Side-chain changes at an antibody interface with SdhE

The target was the FAD assembly factor SdhE from a Gammaproteobacteria bacterium, and the binder was an antibody Fv.

Target sequence: MQTQTRDFSRLYWQCRRGMLELDLLLQGFMERRYHLLTRPQQRAFEQLLATSDQLLLEYLMGRTVPIDTEVANIVQQIRKAAEDQG

Starting binder: VH: QVQLVQSGAEVKKPGASVKVSCKASGYTFPYAFFNWMRQAPGQGLEWMGWIMTRSGITTYADKFQGRVTFTLDTSISTAYMELSRLRSDDTAVYYCARYGYSEDTGEREVIWGQGTLVTVSS VL: DVVMTQSPLSLPVTLGQPASISCRSSQSLLQSNGKTLLHWYLQKPGQSPQLLIYEVSNRYSGVPDRFSGSGSGTDFTLKISRVEAEDVGVYYCMQQSPSSSTFGQGTKLEIK

The site was largely helical. One helix presented the aromatic residues F8, Y12 and W13 alongside R10, and led into a loop bearing R16 and R17. The next helix offered L20 and L24 among the polar D23, Q27 and E31, while A50 and D53 came from later in the chain.

Binder residues carry the prefix H: for the heavy chain or L: for the light chain, and target residues have no prefix. Numbering is sequential along each chain and follows no antibody scheme. Each variant was built on, and compared with, the best design so far, called the parent. All structures and effects on binding were computed, and none was tested by experiment.

1. H:Y101→H/L:S32→M was predicted to improve affinity. In CDR-H3, H:Y101 had rested against G18, M19, L20 and D23, with hydrogen bonds to D23 and the G18 backbone. Histidine, a smaller ring that can also donate hydrogen bonds, kept all of this except the bond to G18. In CDR-L1, methionine only grazed A50, as serine had, and elsewhere H:I57 lost contact with Q4. These contacts did not explain the gain, and neither mutation could be credited alone. The variant became the parent.

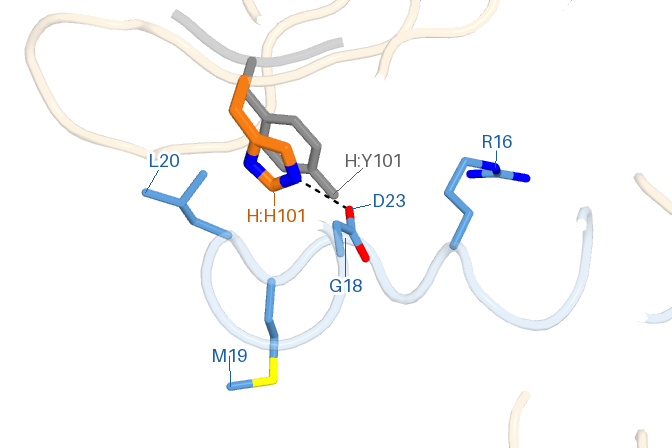
H:Y101→H beside target R16, G18, M19, L20 and D23, with the old side chain in gray, the new one in orange and target residues in blue. In every panel, a dashed line is a polar contact in that particular model; only those that persist from model to model count as bonds in the text.

2. Compared with the parent, the binder carrying L:E55→D showed a large loss of predicted affinity. This CDR-L2 glutamate had made only marginal contact with R17, and the variant could not be placed reliably on the target. Aspartate keeps the charge but is one carbon shorter, so reach toward the arginine may have mattered, although so faint a contact hardly accounted for the size of the loss. The parent was kept.

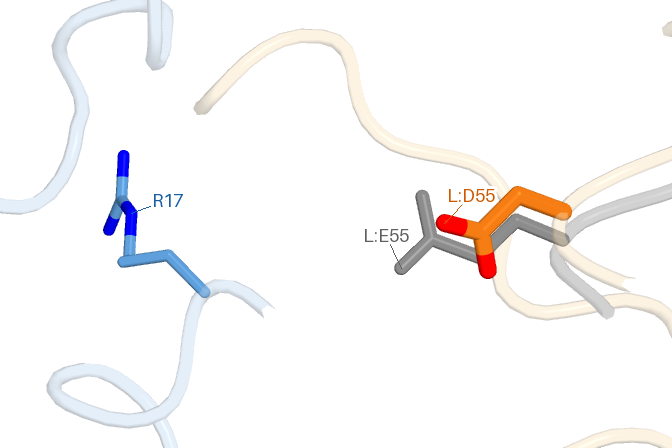
L:E55→D, shown with target R17.

3. With H:S55→P/L:N33→G, the binder ranked far below the parent in predicted binding. H:S55 in CDR-H2 had brushed Y12 and E31, while L:N33 in CDR-L1 had lain against A50. No dependable model of the new complex emerged. Proline restricts a backbone, whereas glycine loosens it and removes the side chain, so either loop could have been disturbed. The pair was set aside.

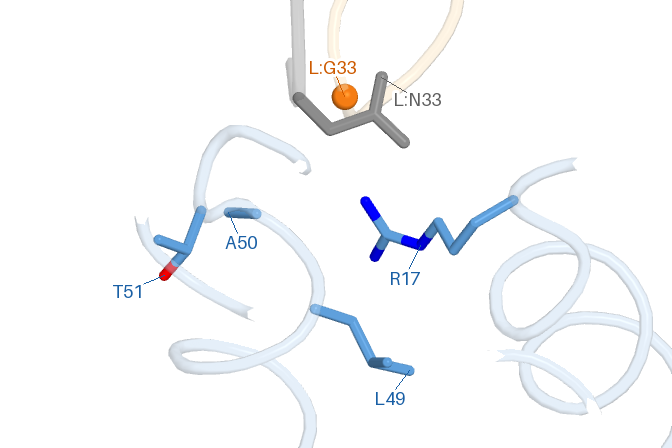
L:N33→G, shown with target R17, L49, A50 and T51.

4. Next H:F29→I/L:K35→S was examined, and modeled binding was greatly diminished. H:F29 in CDR-H1 had contacted L20. L:K35 in CDR-L1 had linked two parts of the site, forming a salt bridge with D53 and a hydrogen bond to the R17 backbone. Serine has neither the length nor the charge for that role, and isoleucine is shaped quite differently from a flat ring. The variant's placement was uncertain, and either mutation could have been responsible. Neither was retained.

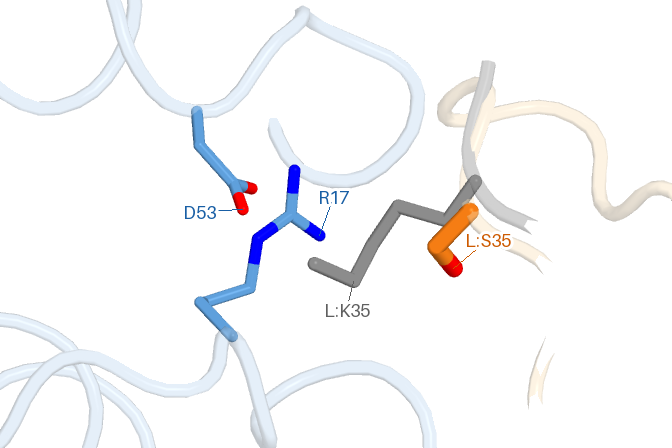
L:K35→S, shown with target R17 and D53.

5. H:F33→G was flagged for a large predicted loss of affinity. The CDR-H1 phenylalanine had pressed against W13 and R16, and without it the binder had no well-defined position on the target. An aromatic ring suits both a tryptophan and the flat end of an arginine. Glycine probably left a hole beside them and may also have loosened the loop. The parent stood.

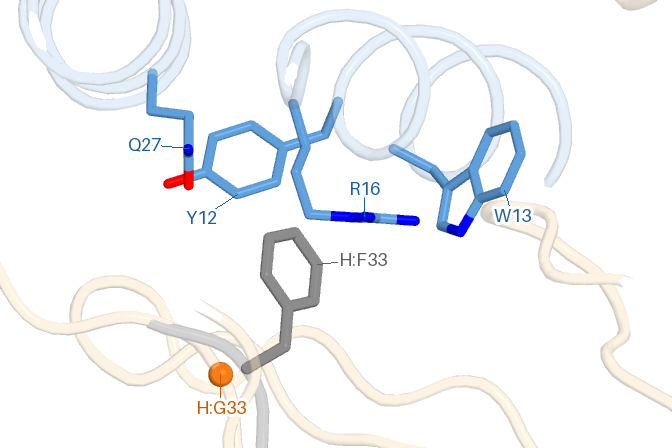
H:F33→G laid onto the parent's pose, with target Y12, W13, R16 and Q27.

6. L:S99→D improved computed affinity. The serine in CDR-L3 had made no consistent contact with the target, whereas aspartate formed a salt bridge with R10 and lay against R6. The likely reason for the gain was that an idle position now offered a negative charge to a positive patch. This variant became the parent.

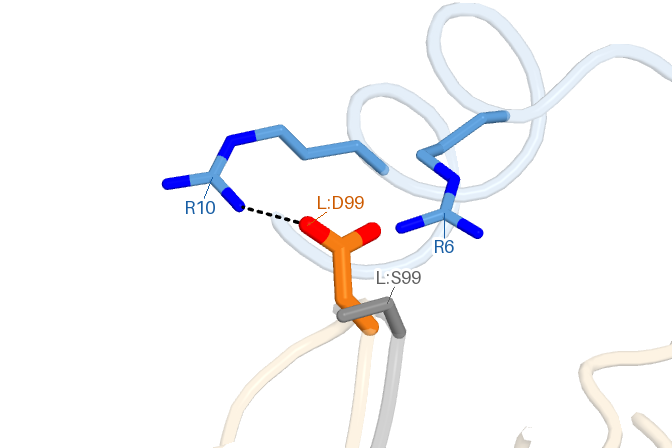
L:S99→D, shown with target R6 and R10.

7. Relative to the parent, H:F33→Y/H:R54→G brought a steep drop in predicted affinity. H:F33 had sat against W13 and R16, and H:R54 in CDR-H2 had formed a salt bridge with E31. The new complex was too uncertain for its contacts to be read. Glycine cannot make that bridge, and the added hydroxyl of tyrosine may have been hard to accommodate, but the two effects could not be separated. Both mutations were dropped.

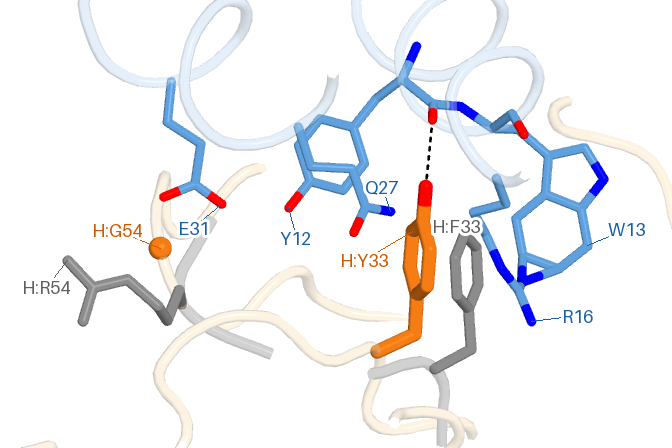
H:F33→Y/H:R54→G, shown with target Y12, W13, R16, Q27 and E31.

8. With H:S55→G/L:S97→T, the binder was expected to bind about as well as the parent. Glycine gave up the contact that H:S55 made with Y12 in this parent, and threonine in CDR-L3 skimmed W13 just as serine had. Next door, L:Q96 lost a hydrogen bond to R16. These interactions were apparently either minor or offset by something the contacts did not show. The parent remained unchanged.

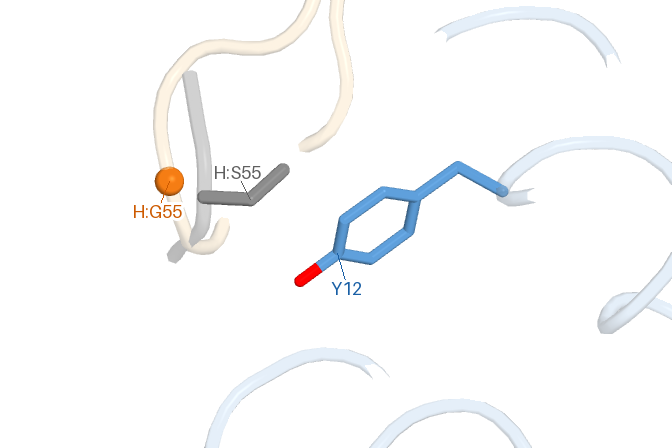
H:S55→G, shown with target Y12.

9. When H:W50→Q/L:M32→F was examined, predicted binding fell sharply. H:W50 in CDR-H2 had packed against W13, which glutamine scarcely reached. H:F33 also lost W13, although H:M52 gained it. Phenylalanine in CDR-L1 went beyond methionine's faint touch on A50 to engage both Q14 and A50, while L:N33 lost A50. In addition, H:Y31 lost a hydrogen bond to E31, and H:R54 lay against E31 but near the like-charged R32. Thinner aromatic packing around W13 was a plausible cause, though the light-chain mutation may have contributed. The variant was discarded.

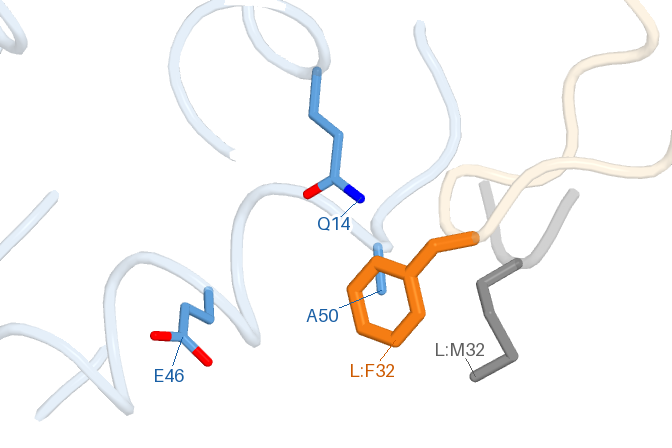
L:M32→F, shown with target Q14, E46 and A50.

10. L:Q96→E was flagged for a predicted gain in affinity. The CDR-L3 glutamine had rested on W13 and hydrogen-bonded to R16. Glutamate, nearly identical in shape, preserved the W13 contact and formed a salt bridge with R16. The benefit probably came from adding a complementary charge without sacrificing the fit. This variant became the parent.

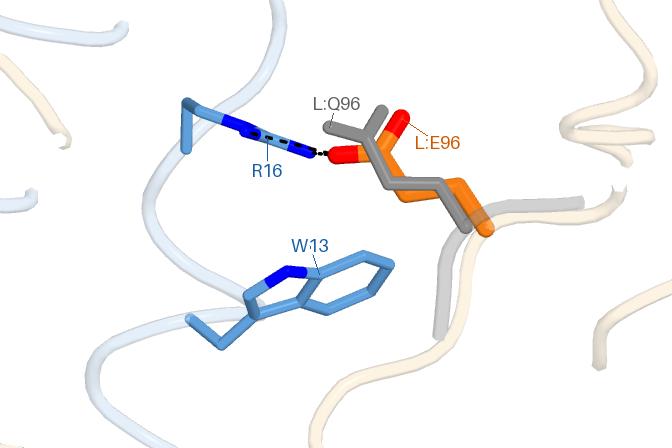
L:Q96→E, shown with target W13 and R16.

11. H:T58→S left modeled affinity essentially as it was. This CDR-H2 position made a backbone hydrogen bond to Q4 both before and after. Such a bond does not need threonine's methyl group, which was presumably why removing it mattered so little. The parent was kept.

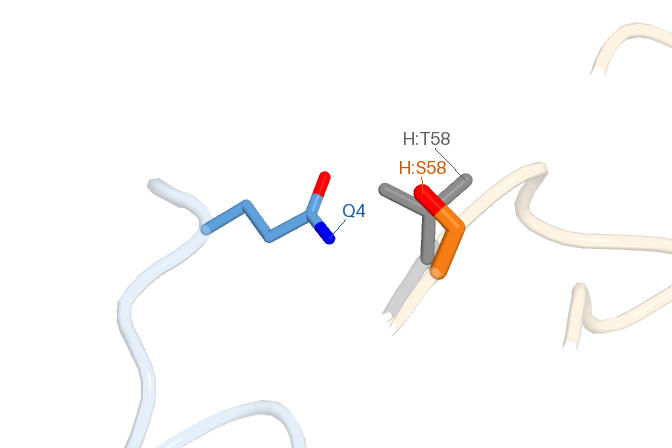
H:T58→S, shown with target Q4.

12. Compared with the parent, the binder carrying H:Y31→N/H:T59→N showed a large loss of computed affinity. H:Y31 in CDR-H1 had spanned L24, Q27 and G28, but asparagine reached only L24. In CDR-H2, H:T59→N traded a glancing contact with S9 for one with R6. H:F29 lost L20 and L24, and L:K35 lost its packing against D53. New contacts of H:F33 with Y12, L:N33 with R17 and L:P98 with Q14 did not compensate. Reduced coverage of the helix bearing L24 seemed the likeliest cause, though the pair did not isolate it. Neither mutation was retained.

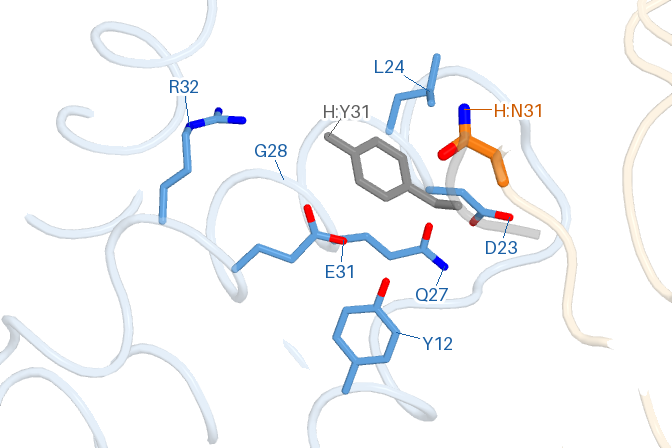
H:Y31→N, shown with target Y12, D23, L24, Q27, G28, E31 and R32.

13. With H:R108→T/L:M32→Y, predicted binding ranked far below that of the parent. H:R108 in CDR-H3 had lightly touched R17 and G18, and threonine grazed only G18. Tyrosine in CDR-L1 lay against Q14 and A50, where methionine had merely brushed A50, and L:K35 no longer packed against D53. Both variants with an aromatic ring in place of L:M32 had thus added contacts yet fared poorly. A ring may have unsettled this loop, but each came with a second mutation. The parent stood.

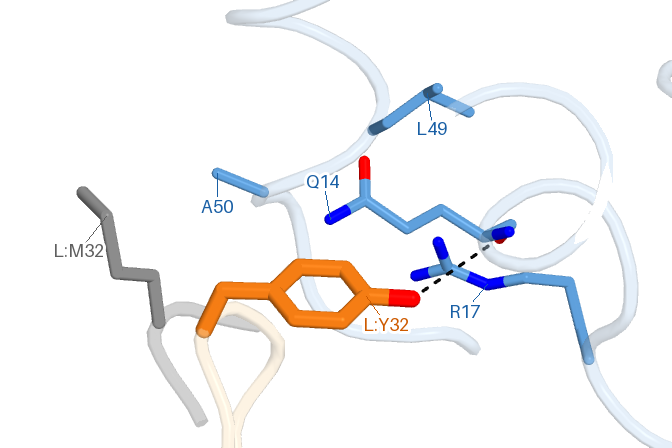
L:M32→Y, shown with target Q14, R17, L49 and A50.

14. Next H:M52→A/H:I57→V was examined, and modeled binding was about the same. Both CDR-H2 side chains shrank but kept their partners: alanine still met Y12, and valine still met Q4, F8, S9 and Y12. H:F33 and H:S55 gained packing against Y12, and H:T58 gained a hydrogen bond to Q4. The neighbors may have made up for the missing bulk. The variant was not adopted.

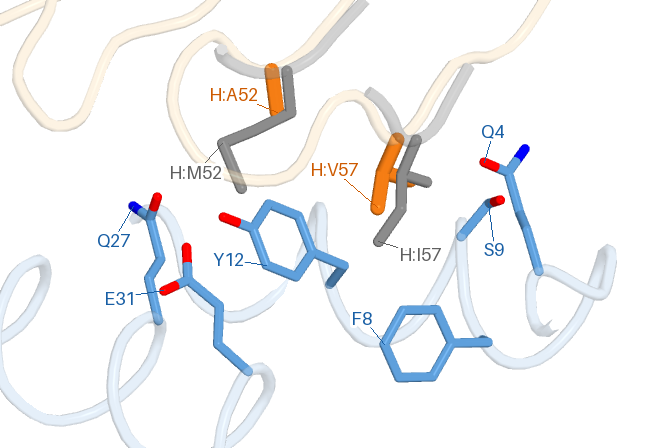
H:M52→A/H:I57→V, shown with target Q4, F8, S9, Y12, Q27 and E31.

15. H:Y31→D was flagged for a predicted loss of affinity. Where tyrosine had covered L24, Q27 and G28, aspartate hardly reached L24. H:F29 also lost L24, while H:F33 gained Y12. A glycine such as G28 leaves room on a helix for a broad ring, and a short, charged side chain was probably a poor substitute there. The parent was kept.

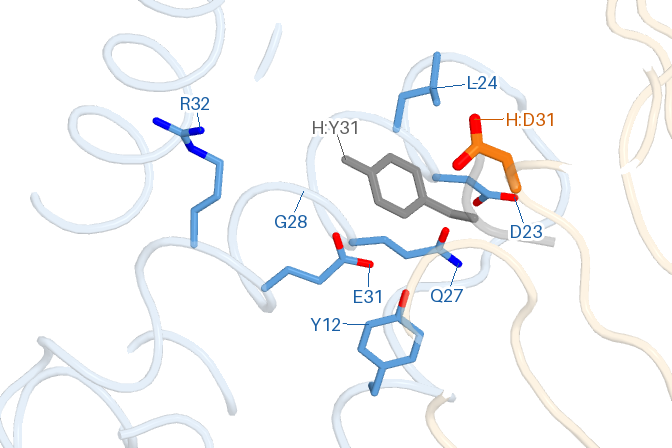
H:Y31→D, shown with target Y12, D23, L24, Q27, G28, E31 and R32.

16. H:Y31→E weakened computed affinity. Glutamate replaced tyrosine's packing against L24, Q27 and G28 with faint contacts to L24 and Q27. H:F29 lost both L20 and L24, although H:F33 gained Y12 and L:N33 gained R17. The target's D23 and E31 may have disfavored an acid, but neutral asparagine had also shed contacts, so the missing ring was the explanation that best fitted all three replacements. The tyrosine stayed.

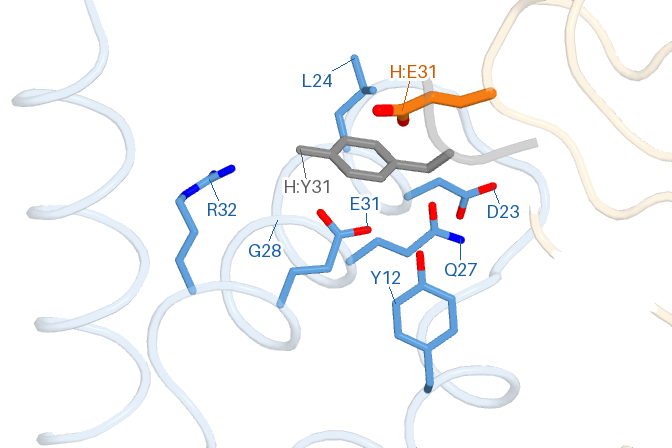
H:Y31→E, shown with target Y12, D23, L24, Q27, G28, E31 and R32.

17. Compared with the parent, the binder carrying H:M52→A/H:S55→P showed a gain in predicted affinity. Alanine preserved methionine's contact with Y12, and proline settled against that ring where serine had only skimmed it. H:F33 also gained contact with Y12, and H:R54 made a new backbone hydrogen bond to it. Proline packs well against aromatic rings, and together the mutations may have shaped CDR-H2 more closely around Y12. Neither was tested alone, and each had fared differently with another partner, in variants 3 and 14. Both were kept.

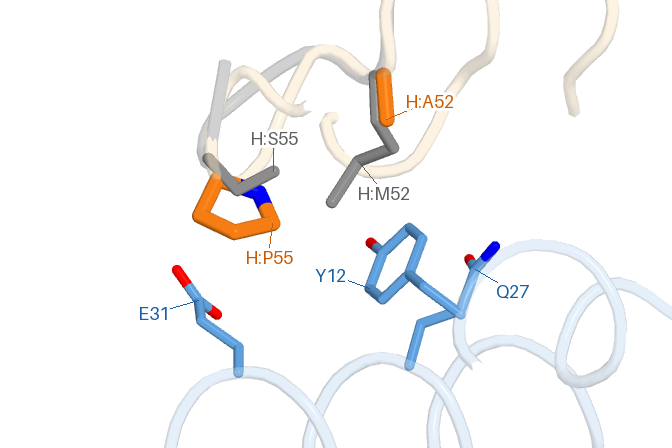
H:M52→A/H:S55→P, shown with target Y12, Q27 and E31.

Variant 17 was the best design overall, with a confidently modeled interface and far better predicted binding than the start. It carried H:M52→A/H:S55→P/H:Y101→H/L:S32→M/L:Q96→E/L:S99→D.

Final binder: VH: QVQLVQSGAEVKKPGASVKVSCKASGYTFPYAFFNWMRQAPGQGLEWMGWIATRPGITTYADKFQGRVTFTLDTSISTAYMELSRLRSDDTAVYYCARYGHSEDTGEREVIWGQGTLVTVSS VL: DVVMTQSPLSLPVTLGQPASISCRSSQSLLQMNGKTLLHWYLQKPGQSPQLLIYEVSNRYSGVPDRFSGSGSGTDFTLKISRVEAEDVGVYYCMQESPDSSTFGQGTKLEIK

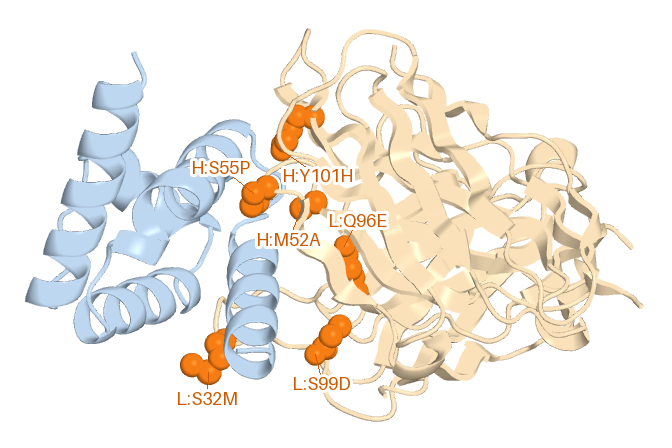
The final complex, with the target in pale blue, the binder in pale orange and side chains that differ from the start as orange spheres.

Against SdhE, the predictions favored a binder that enclosed Y12 and W13 in largely nonpolar packing. H:F33 and H:W50 supplied aromatic rings at W13, supported by L:L37 and L:P98, while H:A52, H:P55 and H:I57 fitted around Y12. The neighboring helix was best served by rings as well: H:F29 at L20 and L24, H:Y31 across L24, Q27 and G28, and H:H101 hydrogen-bonded to D23.

The predictions also favored complementary charges. The clearest evidence was for acids in CDR-L3, with L:E96 facing R16 and L:D99 facing R10. The basic L:K35 and H:R54 paired with D53 and E31, although their removal was tested only alongside other mutations. The plainest things to avoid were stripping the ring from H:F33, replacing H:Y31 with an acid and shortening L:E55. Paired mutations argued more tentatively against giving up H:W50 or L:N33, or putting an aromatic ring in place of L:M32.